Substitutions in a nanobody against a Trypanosoma spliceosomal protein

The target was a putative spliceosomal U5 snRNP-specific protein from Trypanosoma, or possibly one domain of it.

Target sequence: MTELTRLHSAWDVDRHIVLEGEKLVLIRFSHYGEATEQEEDMAHTLSTRQIDEVLVALAPKVRKYCTIYVVSTLEVPEFNVMYELGHSREPFAVMFFYRNAHIRVDVGTGNNNKINFVVSEDELLSIADAAYRAGRSGKTIAYSEKKFTTAAVRR

Starting nanobody, numbered sequentially along the chain: QVKLQESGGGLVQPGGSLRLSCASSVPFFSDVILGWYRQAPGKQRELVAGIEGKGKTYYADSVKGRFTISRDDAKNTVFLQMNSLTTEDTAVYYCNAFDDTVDYIKLYWGQGTQVTVSS

Modelled complex:
Amino acid sequence: MTELTRLHSAWDVDRHIVLEGEKLVLIRFSHYGEATEQEEDMAHTLSTRQIDEVLVALAPKVRKYCTIYVVSTLEVPEFNVMYELGHSREPFAVMFFYRNAHIRVDVGTGNNNKINFVVSEDELLSIADAAYRAGRSGKTIAYSEKKFTTAAVRR
Amino acid sequence: QVKLQESGGGLVQPGGSLRLSCASSVPFFSDVILGWYRQAPGKQRELVAGIEGKGKTYYADSVKGRFTISRDDAKNTVFLQMNSLTTEDTAVYYCNAFDDTVDYIKLYWGQGTQVTVSS
């Protein structure tokens, strides 16, 4: 009985980021696999489904301190310039927010702004825990013990 | 309560064939993306094949040309025909329904069925 809630507007996204005073907010941005998408990228579509499978499995484990949302970068394009979203170089972007602050996470790839490659449930649990602890401490960057040394990152 | 139930697994010799079935009570079955995954001992679960509501199919490279996914929406059932089996195909096979609606993403898994390819 686990599901990921979609948000449908920039106002709704901002509202959930601004008004959540207790939990880490995790948002997965993507435009792949949507019925209205004309250009298909099966590798990116499958990667987006993979991270969503990970997120569904993660949700009950982090329910007490993290809430998870999914957002279409086609339906909600307002964050695309700010966070470099909605382009074809990555399948998705997972980002973290705490009390209206974007929490960056250093996972060793050089892109601390987002997770844009498939990770396992245990890896994402570790990353989310680090982001939550950093946000609770008033910081906007977290350092994950799990580091990724391969070029899995999309630019 | 939504259920997925696999059947058709078993022991088969190399070069043989099996047909897996998965009966589903997922609402709006014709609209969901269906898939077969497998997990061998000590390995991560991997996608084997998928089929979308409009019939588009996709396969892992390791099974292309040997496996065929199909669906019968009237019976709420998805199938995996597995031909030319090798010992590398030994795994627990899971069916899966990925329900991507305007309001949520929901995922349903079966309990799995064992496929063993052995002399």

All structures and outcomes below came from computational prediction, and none was tested in the laboratory.

The starting nanobody served as the first template, the design against which a variant was compared. F98E replaced Phe98 in CDR3, which lay against Arg49 and Asp52 on a target helix. Of the two designs, the template was predicted to be by far the better binder, and it was kept. The variant could not be placed reliably on the target. Glutamate might have paired with Arg49, but losing the ring and bringing a negative charge near Asp52 probably cost more.

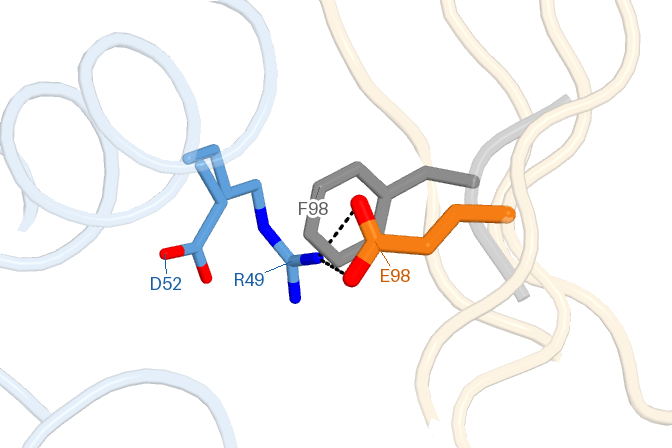
F98E is shown beside target Arg49 and Asp52, with the old side chain in gray, the new one in orange and target residues in blue. These views use one predicted model apiece and draw its polar contacts as dashes; the description keeps to bonds found in a majority of the models.

V102M+Y104K altered CDR3 at Val102, which made a backbone hydrogen bond to target His8, and at Tyr104, which rested on target Glu3. The variant behaved as a severely compromised binder in the prediction and was set aside. No dependable pose emerged, so there were no contacts to explain the loss, and neither substitution could be singled out.

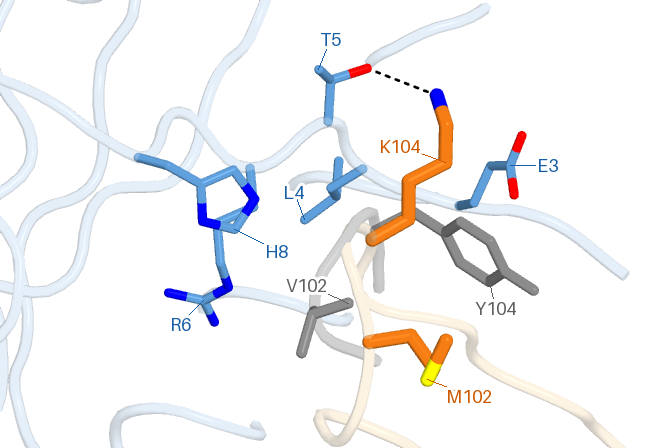
V102M+Y104K is shown with target Glu3, Leu4, Thr5, Arg6 and His8.

I33V+G53S shortened Ile33 in CDR1, which touched target Arg49, and added a side chain at Gly53 in CDR2, which had no consistent contact. The predicted grip on the target tightened, and this variant became the template. Val33 still touched Arg49, while Ser53 formed no lasting contact. The contacts therefore did not explain the gain or show which substitution supplied it.

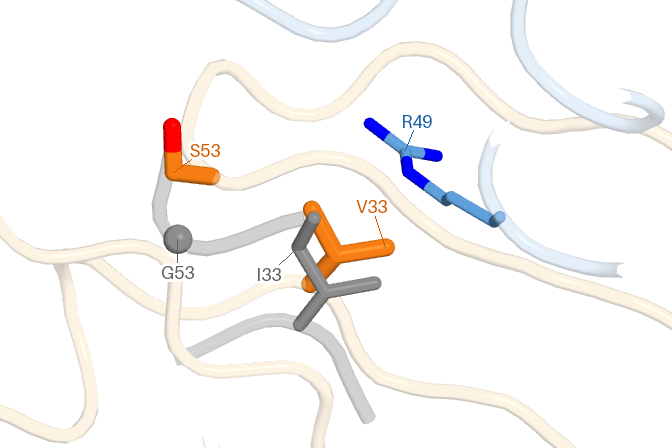
I33V+G53S is shown with target Arg49.

F98Y+Y104A added a hydroxyl to the CDR3 ring lying against target Arg49 and Asp52, and removed the ring resting on target Glu3. The modeled interface was plausibly more stable, and both substitutions were carried forward. Tyr98 kept the packing and added a hydrogen bond to Asp52, while Ala104 still reached Glu3. Elsewhere, binder Lys56 gained a hydrogen bond to the backbone of target Thr36, and binder Lys106 lost its salt bridge to Glu3. The new bond to Asp52 offered a likely reason for the gain, although the paired substitutions left the credit uncertain.

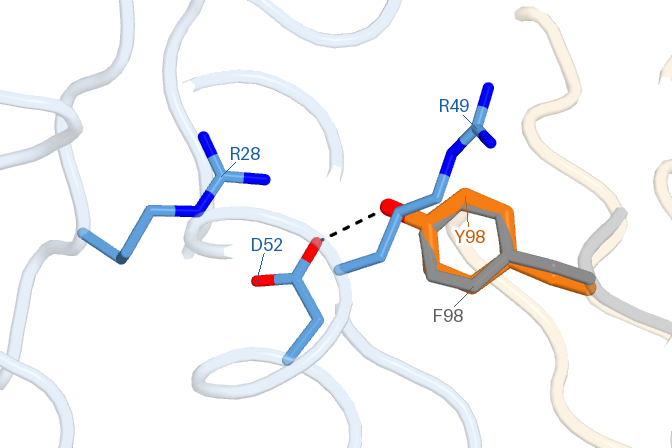
F98Y is shown with target Arg28, Arg49 and Asp52.

L107V trimmed Leu107 in CDR3, which sat against Glu53 and Val56 on the target helix. The modeled complex suggested tighter binding, making this the new template. Val107 retained both partners, and binder Asn96 gained a hydrogen bond to Glu53. The shorter side chain may have let the loop settle against the helix, an example of how a substitution can help through a nearby residue.

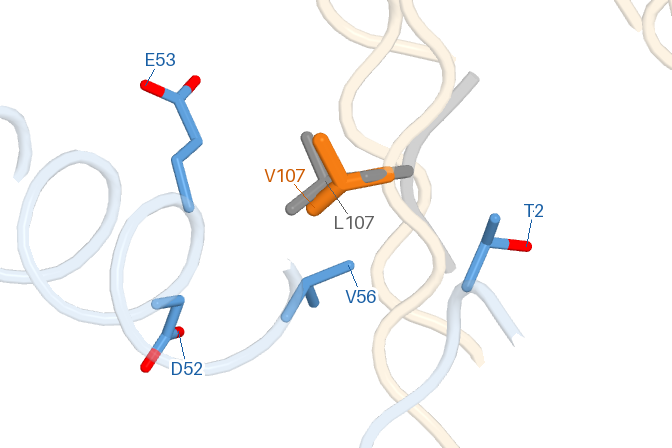
L107V is shown with target Thr2, Asp52, Glu53 and Val56.

E52F+K56H changed two CDR2 residues. Binder Glu52 formed a salt bridge with target Arg49 and touched target Ala35, while binder Lys56 by now only grazed target Glu37. The binder's predicted hold loosened, so the template stayed. Phe52 lay against target Glu37, Met42, Thr45 and Leu46, and His56 against target Glu39 and Met42. However, the salt bridge was gone, binder Tyr58 left Met42, and framework Trp109 left target Glu53. The added packing apparently did not make up for these losses.

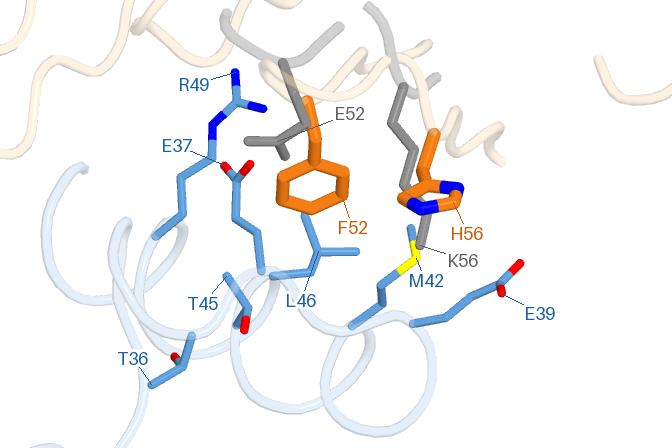
E52F+K56H is shown with target residues including Glu37, Glu39, Met42, Thr45, Leu46 and Arg49.

Y98K+A104T replaced Tyr98, which contacted target Arg49 and hydrogen-bonded to target Asp52, and enlarged Ala104 beside target Glu3. The predictions favored the template by a wide margin. Lys98 touched only Arg49, and Thr104 stayed on Glu3. Binder Asp103 gained a hydrogen bond to target His8, but binder Asn96 lost its bond to target Glu53. A flexible, positive side chain next to Arg49 was probably a poor stand-in for the ring, though A104T may have contributed.

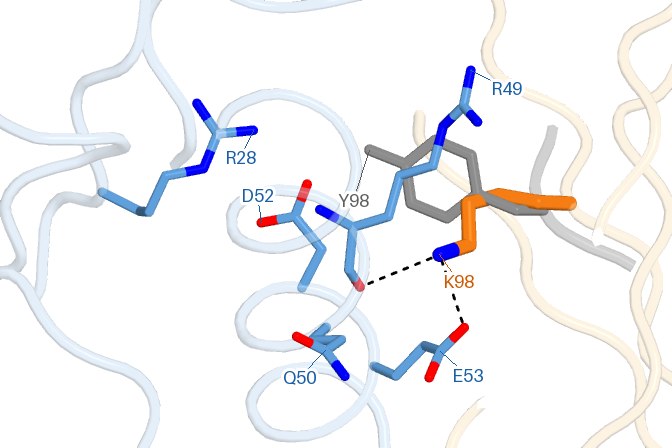
Y98K is shown with target Arg28, Arg49, Gln50, Asp52 and Glu53.

S30P put proline in CDR1 in place of Ser30, which had no persistent contact with the target. The variant was predicted to bind about as well as the template and was not adopted. Pro30 also stayed clear of the target, suggesting that the loop tolerated a more constrained backbone here without benefiting from it.

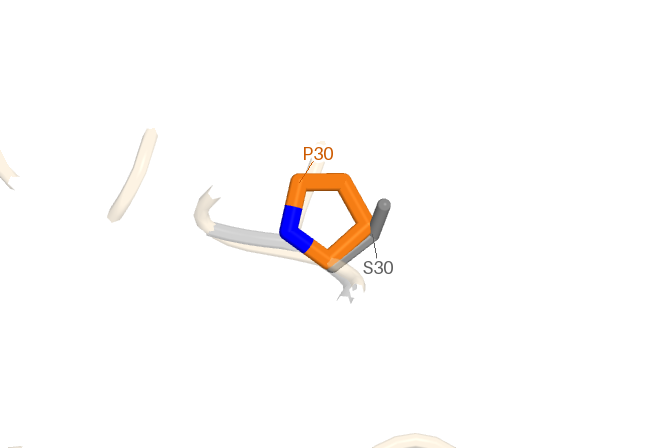
S30P is shown with no target residue near enough to be drawn.

E52L+D100S replaced two acidic binder residues: Glu52, paired with target Arg49, and Asp100 in CDR3, paired with target Arg6. The modeled grip loosened, and the template was retained. Leu52 touched target Met42, and Ser100 hydrogen-bonded to target Arg6 and Glu34. Binder Thr101 added a backbone hydrogen bond to Arg6, and binder Ile105 also came against that arginine. These neutral contacts seemed not to repay the lost salt bridges, but the cost of each substitution could not be separated.

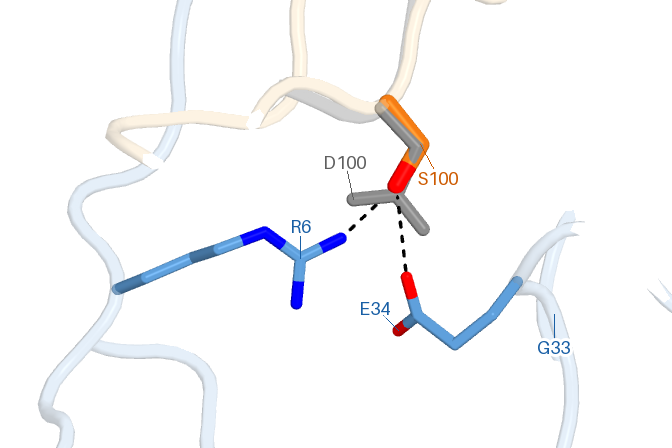
D100S is shown with target Arg6, Gly33 and Glu34.

E52Q removed the charge of binder Glu52, the partner of target Arg49, while nearly preserving its shape. The predicted interface was plausibly less stable, and the variant was dropped. Gln52 lay against target Met42 instead of Arg49 and Ala35, and binder Trp109 lost contact with target Glu53. So conservative a substitution, made alone, pointed to the negative charge as the useful feature.

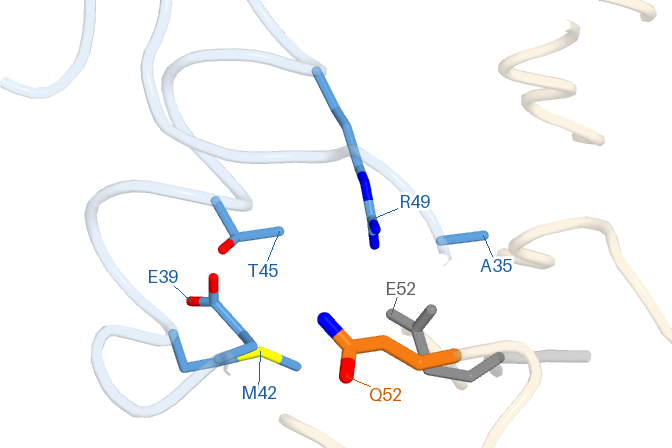
E52Q is shown with target Ala35, Glu39, Met42, Thr45 and Arg49.

E52K reversed the charge of the same CDR2 residue facing target Arg49. The modeled complex suggested much looser binding, so Glu52 remained. Lys52 turned to a target loop, touching Glu34 and hydrogen-bonding to the backbone of Glu34 and Thr36. Binder Ser53 gained a backbone hydrogen bond to Glu34, binder Lys54 a salt bridge to target Glu37, and binder Thr101 a backbone hydrogen bond to target Arg6. Meanwhile, binder Asn96 and Trp109 both lost target Glu53. Repulsion from Arg49 may have shifted the nanobody, trading valuable helix contacts for less useful loop contacts.

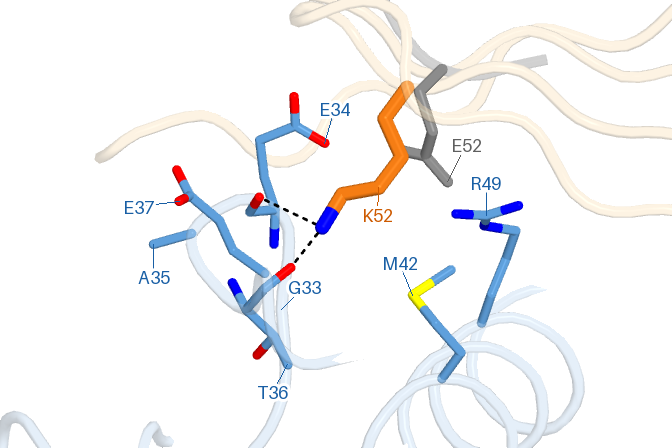
E52K is shown with target residues including Glu34, Ala35, Thr36, Glu37 and Arg49.

Y98W enlarged the CDR3 ring that lay on target Arg49 and hydrogen-bonded to target Asp52. The binder's computed hold loosened sharply, and Tyr98 was kept. Trp98 touched Arg49 but not Asp52, and binder Asn96 and Val107 both lost their contacts with target Glu53. Aromatic character alone was apparently insufficient, since the bulkier ring seemed to push neighboring residues off the helix.

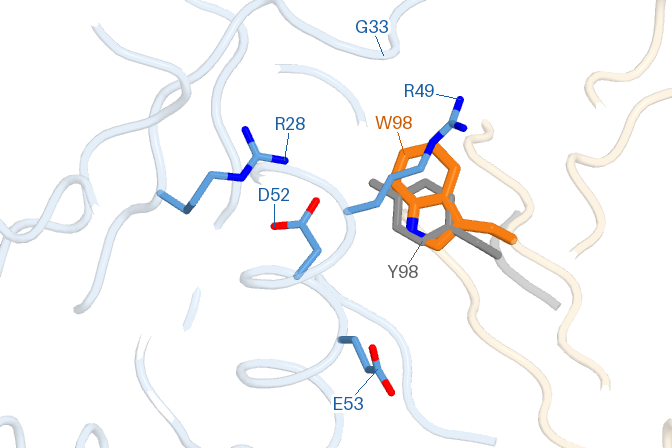
Y98W is shown with target Arg28, Gly33, Arg49, Asp52 and Glu53.

E52V placed a short, branched hydrophobic side chain where binder Glu52 met target Arg49 and Ala35. Of the two designs, the template was the much better predicted binder. Val52 touched only target Met42, while binder Tyr58 lost Met42 and binder Trp109 lost target Glu53. As with every other replacement here, the missing salt bridge was a likely cause, and valine offered little in return.

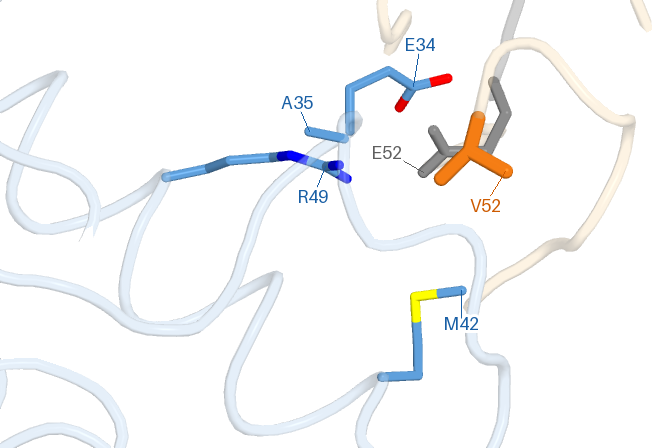
E52V is shown with target Glu34, Ala35, Met42 and Arg49.

I105N changed Ile105 in CDR3, whose backbone hydrogen-bonded to that of target Leu4 and which also nestled against target Asp52 and Val70. In the prediction, the variant behaved as a badly compromised binder and was discarded. Its position on the target was too uncertain to assign contacts. A polar amide probably suited the surface at Val70 poorly, which may also have unsettled the backbone pairing.

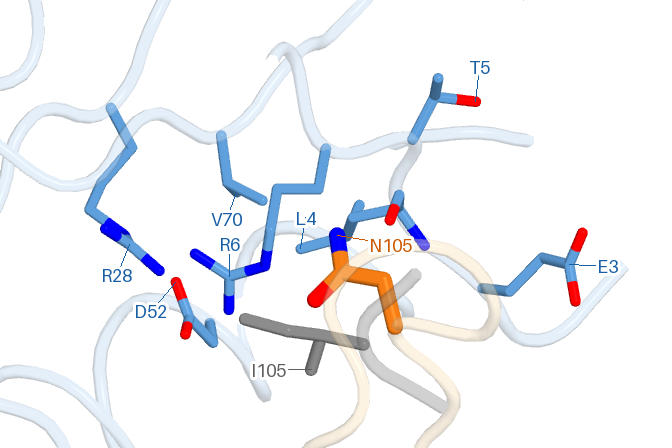
I105N is overlaid on the template's pose, with target residues including Leu4, Arg6, Asp52 and Val70.

D100A+I105Y removed the binder's salt bridge partner for target Arg6 and placed a large ring at the position bordering target Leu4, Asp52 and Val70. The predicted grip loosened greatly, leaving the template in place. No trustworthy pose was found. The lost charge, crowding by tyrosine, or both could have been responsible.

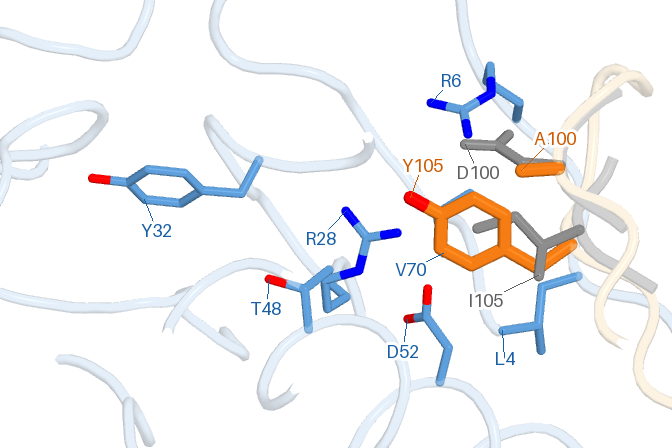
D100A+I105Y is overlaid on the template's pose, with target residues including Leu4, Arg6, Asp52 and Val70.

V33G removed the side chain of Val33 in CDR1, which rested on target Arg49. The modeled interface was plausibly less stable, so valine stayed. Gly33 made only a glancing contact with Arg49. Isoleucine and valine had both supported the arginine, whereas glycine probably left a gap and made the loop more flexible.

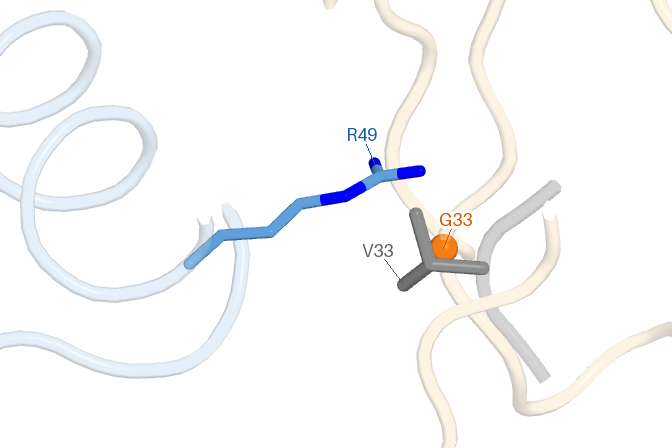
V33G is shown with target Arg49.

The best design overall carried I33V+G53S+F98Y+Y104A+L107V. It was predicted to bind far better than the starting nanobody, with a confidently modeled interface.

Final sequence: QVKLQESGGGLVQPGGSLRLSCASSVPFFSDVVLGWYRQAPGKQRELVAGIESKGKTYYADSVKGRFTISRDDAKNTVFLQMNSLTTEDTAVYYCNAYDDTVDAIKVYWGQGTQVTVSS

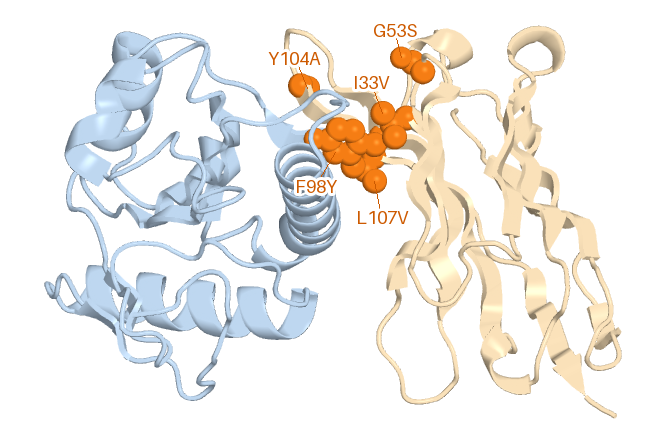
The whole final complex is shown with the target in pale blue, the binder in pale orange and the side chains that differ from the start as orange spheres.

For this target, the predictions favored a binder that surrounded Arg49 with a negative charge at position 52, a modest hydrophobic side chain at 33 and a tyrosine-sized ring at 98, preferably able to hydrogen-bond to target Asp52. Binder Tyr58 also bonded to Arg49 and covered target Met42 and Leu46, although it was never varied. Farther along the helix, a compact valine at binder position 107 suited target Glu53 and Val56, with binder Tyr37, Asn96 and Trp109 also engaging Glu53.

Near the target's N-terminus, the favored design paired its CDR3 backbone with Leu4 and Arg6 and kept a branched hydrophobic residue, Ile105, against target Val70. It also retained Asp100 opposite Arg6 and accepted alanine at 104, though neither position was varied alone. The predictions argued against neutral or positive residues at binder position 52, charged or oversized ones at 98, glycine at 33 and a polar amide at 105. They also gave no reason to seek extra contacts at the expense of those with target Arg49, Asp52 and Glu53.